The target is a class I SAM-dependent methyltransferase from Brachyspira, and the sequence shown may be a single domain of it.

Target sequence: MYQTQKFEYFESEIVEKINKELSYETTGKLPANLMTNAERKFVNGIIRTIKPKKILEIGVAAGGGSALILNSIKDFDNSKLYSIDYSKYYFADSTKECGHFVYDHFNNLTNKWELYTGGVAAKFIEKIGGNIDLCILDTMHLLPGEILDFLMVLPFLKKNSYSYIT

The site combines a largely hydrophobic helical surface with a C-terminal β-strand. It is approached by a 64-residue minibinder made of three helices and a short strand.

Starting binder: MTYREIIKKVAEVDIDKMTFEEQIDFVKEMIAENAKIDPEPGEMGEEALNAYLSGRKPFLLPLD

A model of the two together, with the target as the first chain:
Amino acid sequence: MYQTQKFEYFESEIVEKINKELSYETTGKLPANLMTNAERKFVNGIIRTIKPKKILEIGVAAGGGSALILNSIKDFDNSKLYSIDYSKYYFADSTKECGHFVYDHFNNLTNKWELYTGGVAAKFIEKIGGNIDLCILDTMHLLPGEILDFLMVLPFLKKNSYSYIT
Amino acid sequence: MTYREIIKKVAEVDIDKMTFEEQIDFVKEMIAENAKIDPEPGEMGEEALNAYLSGRKPFLLPLD
């Protein structure tokens, strides 16, 4: 119904830095996340516009999307990211944990981050708690898993919150 | 069911052992259970499922 003003113009240098770090630090065969550069700019625009205090991310992989979000909120007081991934390990390289990109390149931002791995959102959502201002679903799970996760977290989303499903 | 009961049921399912069709059926069942508690979350879930099955684009959904 309501459509909050989409991003119009944001600091593309931050998006380019994240993309450069992802490209350099991945194996070069698969992106660390599957969002396009336009989608990353859009997510950054949403965050910079609505200034959410509590963000839920479902789907982490290497943590490229997590790094984007953490960088977008780094200067906001009382903003925090909670991330969930079904797998404990990065799908493209099982010697690496989910979120390894954040720890390797954005470790100074992890004070604003809680990472939950090894299950569907239903397993963790009660511990994370409600009052979620922004929910981002960015998973590589099989098709119904993403919708299932969305359903399970809906009661924990704050009224007038926003959800972005990729 | 209550939201907590739905959450517990979903947390106990091994979705990796389900076929695609079984997963779709399970999602539809959970949409229906959510709708019994509050129609709006159920409608949002159904819209998200239909969009996804239709080769959908990302969208922003305000909750209200």

All structures and outcomes described here are computed, and none is measured. Mutations are always in the binder. Residues numbered above 64 belong to the target, and lower numbers belong to the binder unless stated otherwise. Each variant is built on the running best, initially the starting binder, and compared with it.

The variant F20V, V27T, L53D ranks far lower. In helix 2, Phe20 lay against the target's Pro144, and Val27 against Pro144 and Ile147; Leu53 in helix 3 had no steady contact. No reliable complex emerges. Shrinking one side chain and making two others polar may weaken either the interface or the binder's fold.

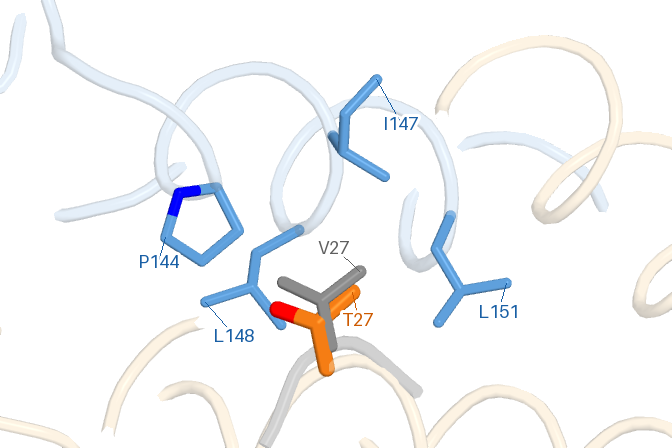
V27T beside Pro144, Ile147, Leu148 and Leu151, with the old side chain gray, the new one orange and target residues blue. In every panel, a dashed line is a polar contact in that particular model; a bond that most other predictions lack is treated as absent in the text.

Combining I31R, L49M and F59L is predicted to be very damaging, and the binder cannot be placed with confidence. Ile31 in helix 2 covered Leu151, Leu49 in helix 3 covered Ile147, and Phe59 grazed the target strand. A charged arginine against leucine is a plausible cause, though it is not tested alone.

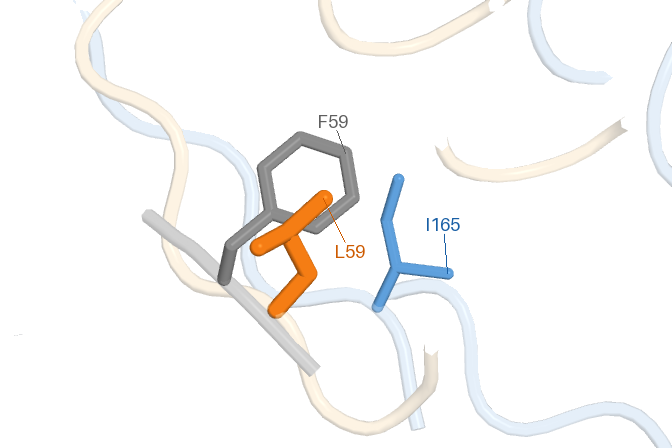
F59L beside the target's Ile165.

With F20Y and P41Y, the design ranks far higher and becomes the running best. Tyr20 keeps the contact with Pro144, while Tyr41 in helix 3 reaches Pro155 as well as Leu154. Aromatic rings sit well on proline, which may explain the gain, although the two mutations share the credit. Gln23 also gains a hydrogen bond to the backbone of Gly145.

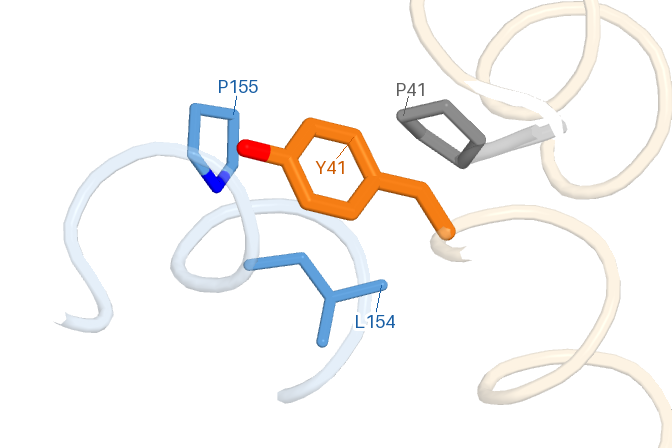
P41Y beside the target's Leu154 and Pro155.

The variant Y3H, F59Y, L60Q is predicted to bind worse. His3 in helix 1 still meets Pro155, but the pose shifts and both mutated strand residues disengage. Position 59 loses its backbone pairing with Ile165, and position 60 leaves the target's Ile46, Tyr162 and Tyr164, a patch that probably suits leucine better than a polar amide.

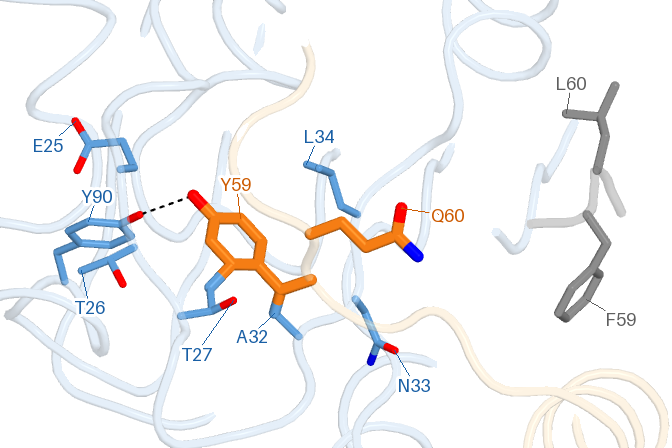
F59Y and L60Q, with the old binder overlaid on the new pose, near the target's Ala32, Asn33, Leu34 and Tyr90.

I31L and P62H together are predicted to be tolerated, leaving the running best unchanged. Leucine covers Leu151 much as isoleucine did. In the strand, His62 retains Tyr162 and adds Asn160, without a net benefit.

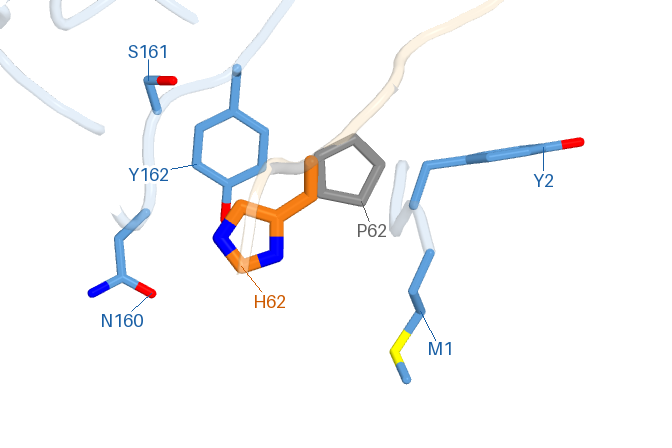
P62H beside the target's Asn160, Ser161 and Tyr162.

The variant I7L, L60I, L61I ranks about level and is not kept. Leu7 in helix 1 extends from Ala122 to Ile125, Glu126 and Met152. Both isoleucines retain the strand's hydrophobic contacts and add others, and position 61 still pairs with Ser163. These sites appear to accept either isomer.

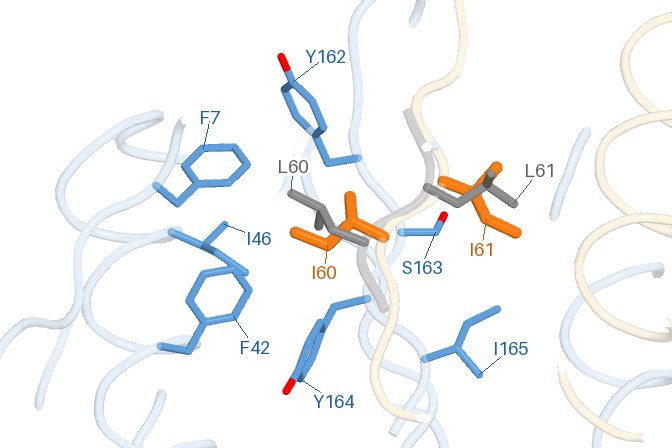
L60I and L61I among the target's Phe7, Phe42, Ile46 and Tyr162 to Ile165.

The combination E47A, F59L, L63Y is predicted to be advantageous and is carried forward. Near the strand's end, Tyr63 preserves the backbone bonds to Asn160 and Ser161 and extends the packing from Leu157 to Lys158 and Lys159, whose aliphatic stems can support a ring. This is the most visible gain, since position 47 in helix 3 has no steady contact either way and Leu59 holds Ile165 as phenylalanine did. F59L is evidently acceptable in this setting.

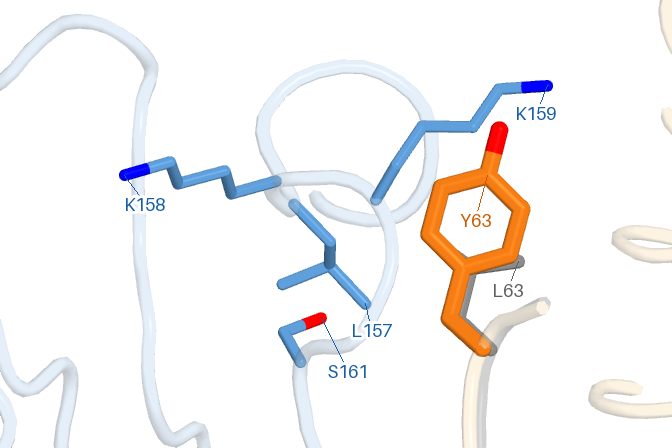
L63Y beside the target's Leu157, Lys158, Lys159 and Ser161.

Introducing I6F, L59H and Y63L lowers the rank. Phe6 in helix 1 adds Leu151 to its contact with Met152, but His59 keeps only the backbone bond to Ile165, and Leu63 loses steady contact. Leucine held position 63 in earlier designs, so the strand's loosening probably reflects the combination.

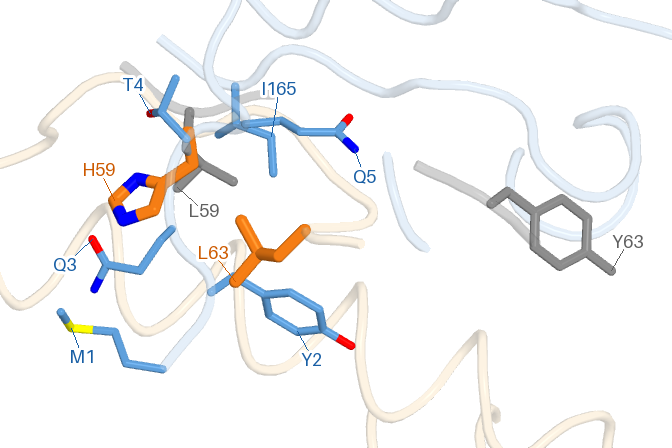
Y63L and L59H, with the old binder overlaid on the new pose, near the target's Met1 to Gln5 and Ile165.

The variant V10W, L59P, L60E is predicted to bind far worse. Trp10 in helix 1 stays on Met152, but positions 59 and 60 detach as the pose moves. Proline has no amide hydrogen for strand pairing, and glutamate would bring charge into a hydrophobic patch, so either could be responsible.

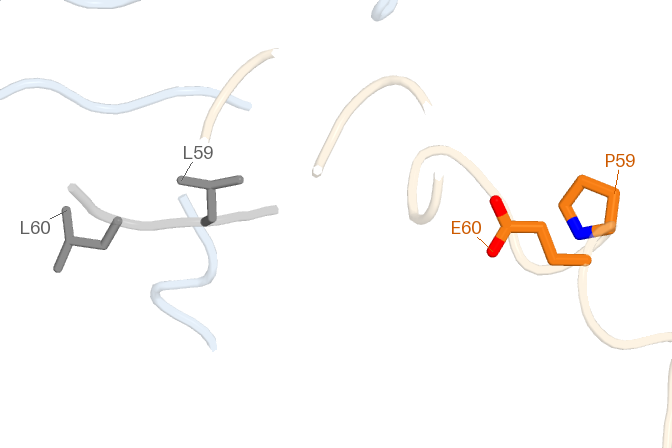
L60E and L59P, with the old binder overlaid on the new pose and no target residue near enough to draw.

D16E with L60P ranks lower. Loop position 16 only brushes Tyr86 with either acid. Pro60 abandons the patch around Tyr162 and Tyr164 for the target's Leu34 in a shifted pose, suggesting that proline disrupts the strand's fit.

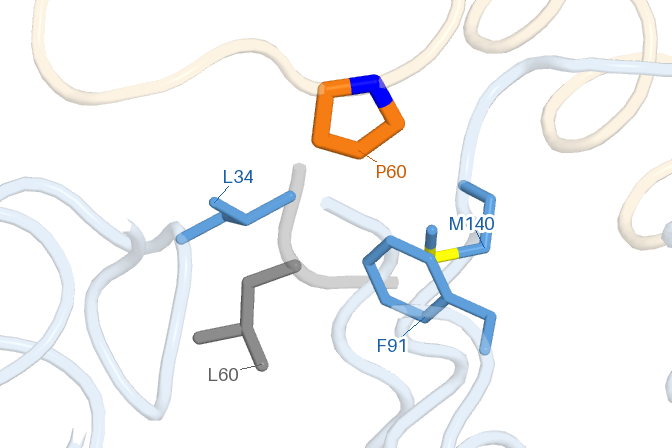
L60P, with the old binder overlaid on the new pose, near the target's Leu34, Phe91 and Met140.

The mutations Y3L, D16I and Q23W are predicted to be damaging as a set. Leu3 still touches Pro155 and Phe156, and Trp23 in helix 2 still touches Pro144, but their hydrogen bonds to the backbones of Met152 and Gly145, respectively, disappear. Ile16 gives up a marginal contact with Tyr86. Losing the polar anchors may be the cost.

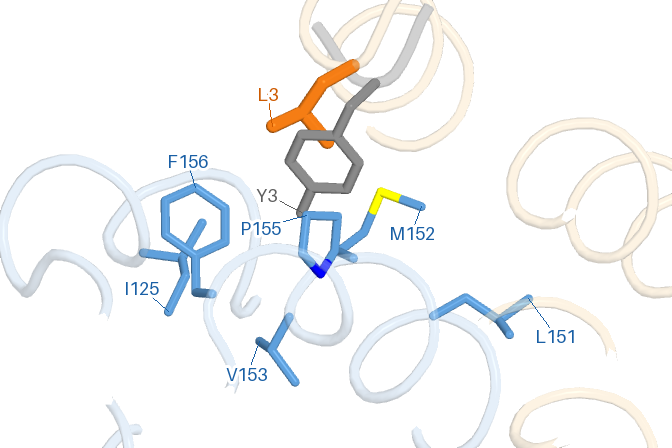
Y3L beside the target's Met152, Pro155 and Phe156.

The variant I6M, I7L, K57S ranks about the same, and the running best stands. Met6 keeps Met152, and Leu7 again spreads beyond Ala122. In the loop before the strand, Ser57 loses lysine's hydrogen bonds to His141 and Thr166. Gains and losses may cancel, or may all be minor.

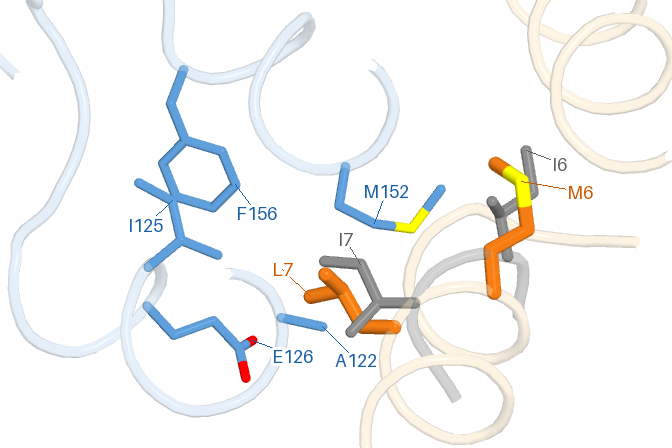
I7L and I6M beside the target's Ala122, Ile125, Glu126, Met152 and Phe156.

With I24T, V27A and P58G, the design is predicted to bind better and becomes the running best. Helix 2 sheds contact: Thr24 scarcely reaches Pro144, and Ala27 keeps Ile147 but not Leu148. Gly58 trades proline's packing on the target's Glu39 and Tyr164 for a backbone hydrogen bond to Ile165. In helix 3, Ala48 gains Ile165, while Tyr52 gains Leu137 and a hydrogen bond to Thr139. Smaller residues may let the binder settle closer, but their separate effects are unknown.

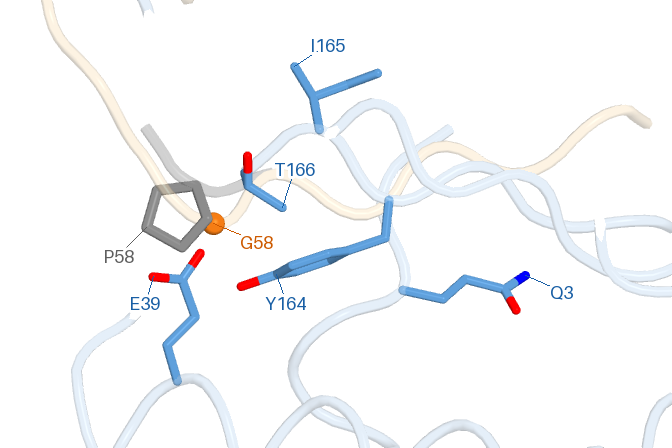
P58G beside the target's Glu39, Tyr164, Ile165 and Thr166.

The pair L61Q and P62T ranks lower. Gln61 loses leucine's packing on Phe150 and Ile165 and its pairing with Ser163. The pose shifts, and Thr62 forms hydrogen bonds with Lys158, Asn160 and Ser161. These polar contacts apparently cannot replace the hydrophobic anchor.

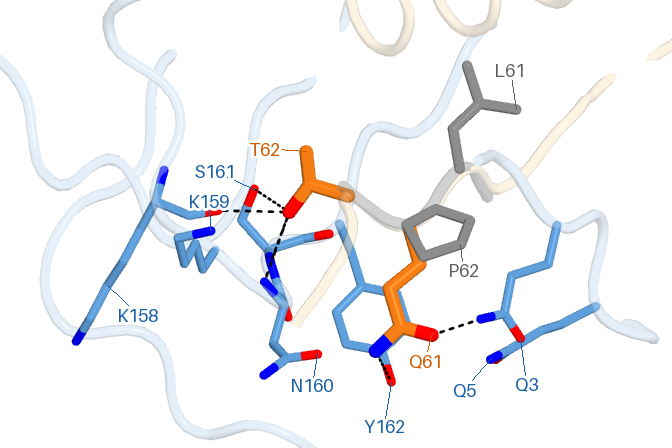
L61Q and P62T, with the old binder overlaid on the new pose, near the target's Lys158 to Tyr162.

The variant Q23S, A48E, L61M is predicted to be strongly damaging. Ser23 no longer bonds to Gly145. Glu48 bonds to Ser163, but it lies among hydrophobic residues and near the like charge of Glu146, which is probably costly. In the altered pose, Met61 leaves Phe150 and Ile165 for the target's N-terminal segment.

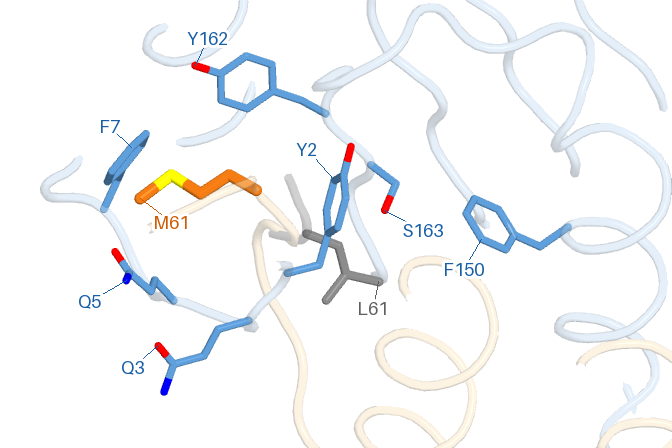
L61M with the target's Gln3, Gln5, Phe7, Phe150, Tyr162 and Ser163.

Y3R, I7L and N34L leave the rank essentially unchanged and are not adopted, although the pose moves. Arg3 keeps Pro155 and Phe156 without the hydrogen bond to Met152, so that bond appears dispensable here. Leu7 again broadens its contacts, and Leu34 in helix 2 rests on Leu151 and Pro155, which may compensate.

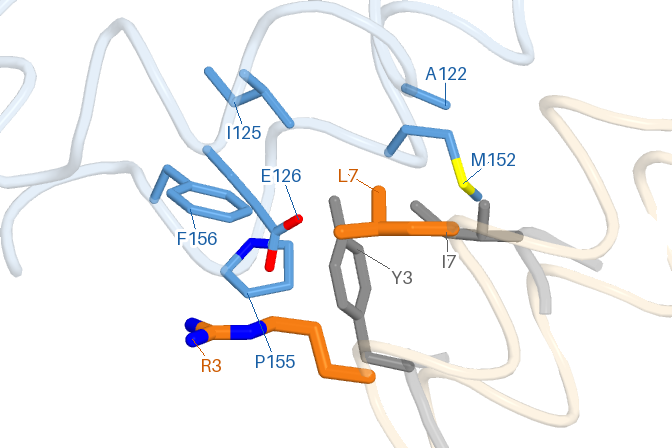
I7L and Y3R beside the target's Ala122, Ile125, Glu126, Met152, Pro155 and Phe156.

The variant I7Y, R56K, L60K ranks far lower. Tyr7 adds Met152 to Ala122, and loop position 56 remains marginal to His141. Lys60 pairs with Ser163 but gives up the target's Ile46, Tyr162 and Tyr164, again suggesting that this patch disfavors a charged side chain.

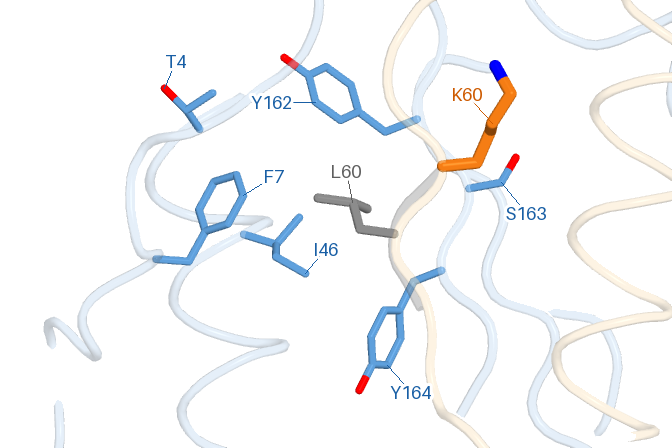
L60K with the target's Phe7, Ile46, Tyr162, Ser163 and Tyr164.

Together, R4I, Y41S and L61Y are predicted to bind far worse. Ile4 in helix 1 cannot form the salt bridge to Glu126, and Ser41 loses Pro155 and only skims Leu154. As the pose shifts, Tyr61 leaves Phe150, Ile165 and Ser163, perhaps because its ring is too bulky. Any of these losses could contribute.

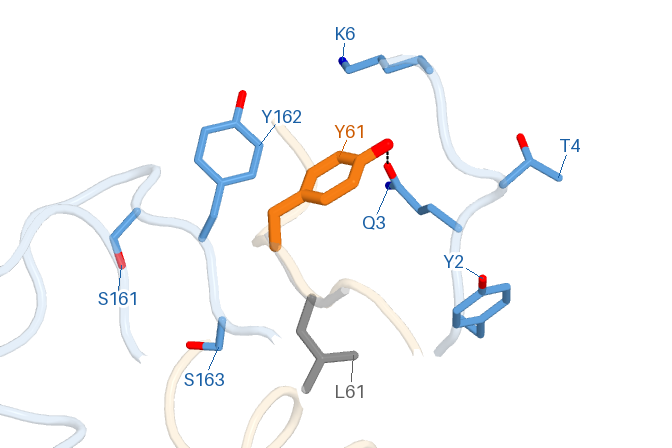
L61Y with the target's Gln3, Lys6, Tyr162 and Ser163.

The best design overall carries F20Y, I24T, V27A, P41Y, E47A, P58G, F59L and L63Y. It ranks far higher than the starting binder, with a confidently predicted interface.

Final binder: MTYREIIKKVAEVDIDKMTYEEQTDFAKEMIAENAKIDPEYGEMGEAALNAYLSGRKGLLLPYD

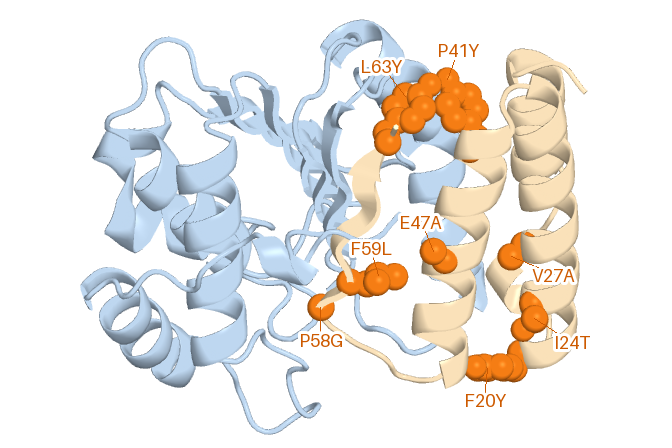
The final complex, with the target pale blue, the binder pale orange and side chains that differ from the start as orange spheres.

Against this target, the predictions favor a binder strand paired with Asn160 to Ile165 and held by branched aliphatic side chains. Leucine or isoleucine suits position 60, against the target's Ile46, Tyr162 and Tyr164, and position 61, against Phe150 and Ile165. Glycine at 58, leucine at 59 and tyrosine at 63 complete the preferred strand.

On the helical surface, the predictions favor tyrosines at 20 and 41 against Pro144 and Pro155, alanines at 27 and 48, and hydrophobic cover for Ile147, Leu148, Leu151 and Met152. The best design also keeps polar links from Arg4 to Glu126, Gln23 to Gly145 and Tyr52 to Thr139, while further packing at position 7 brings no clear gain. The features to avoid, all seen within lower-ranking combinations, are proline at 59 or 60, polar or charged residues at 60, glutamine, methionine or tyrosine at 61, and charge at 31 or 48.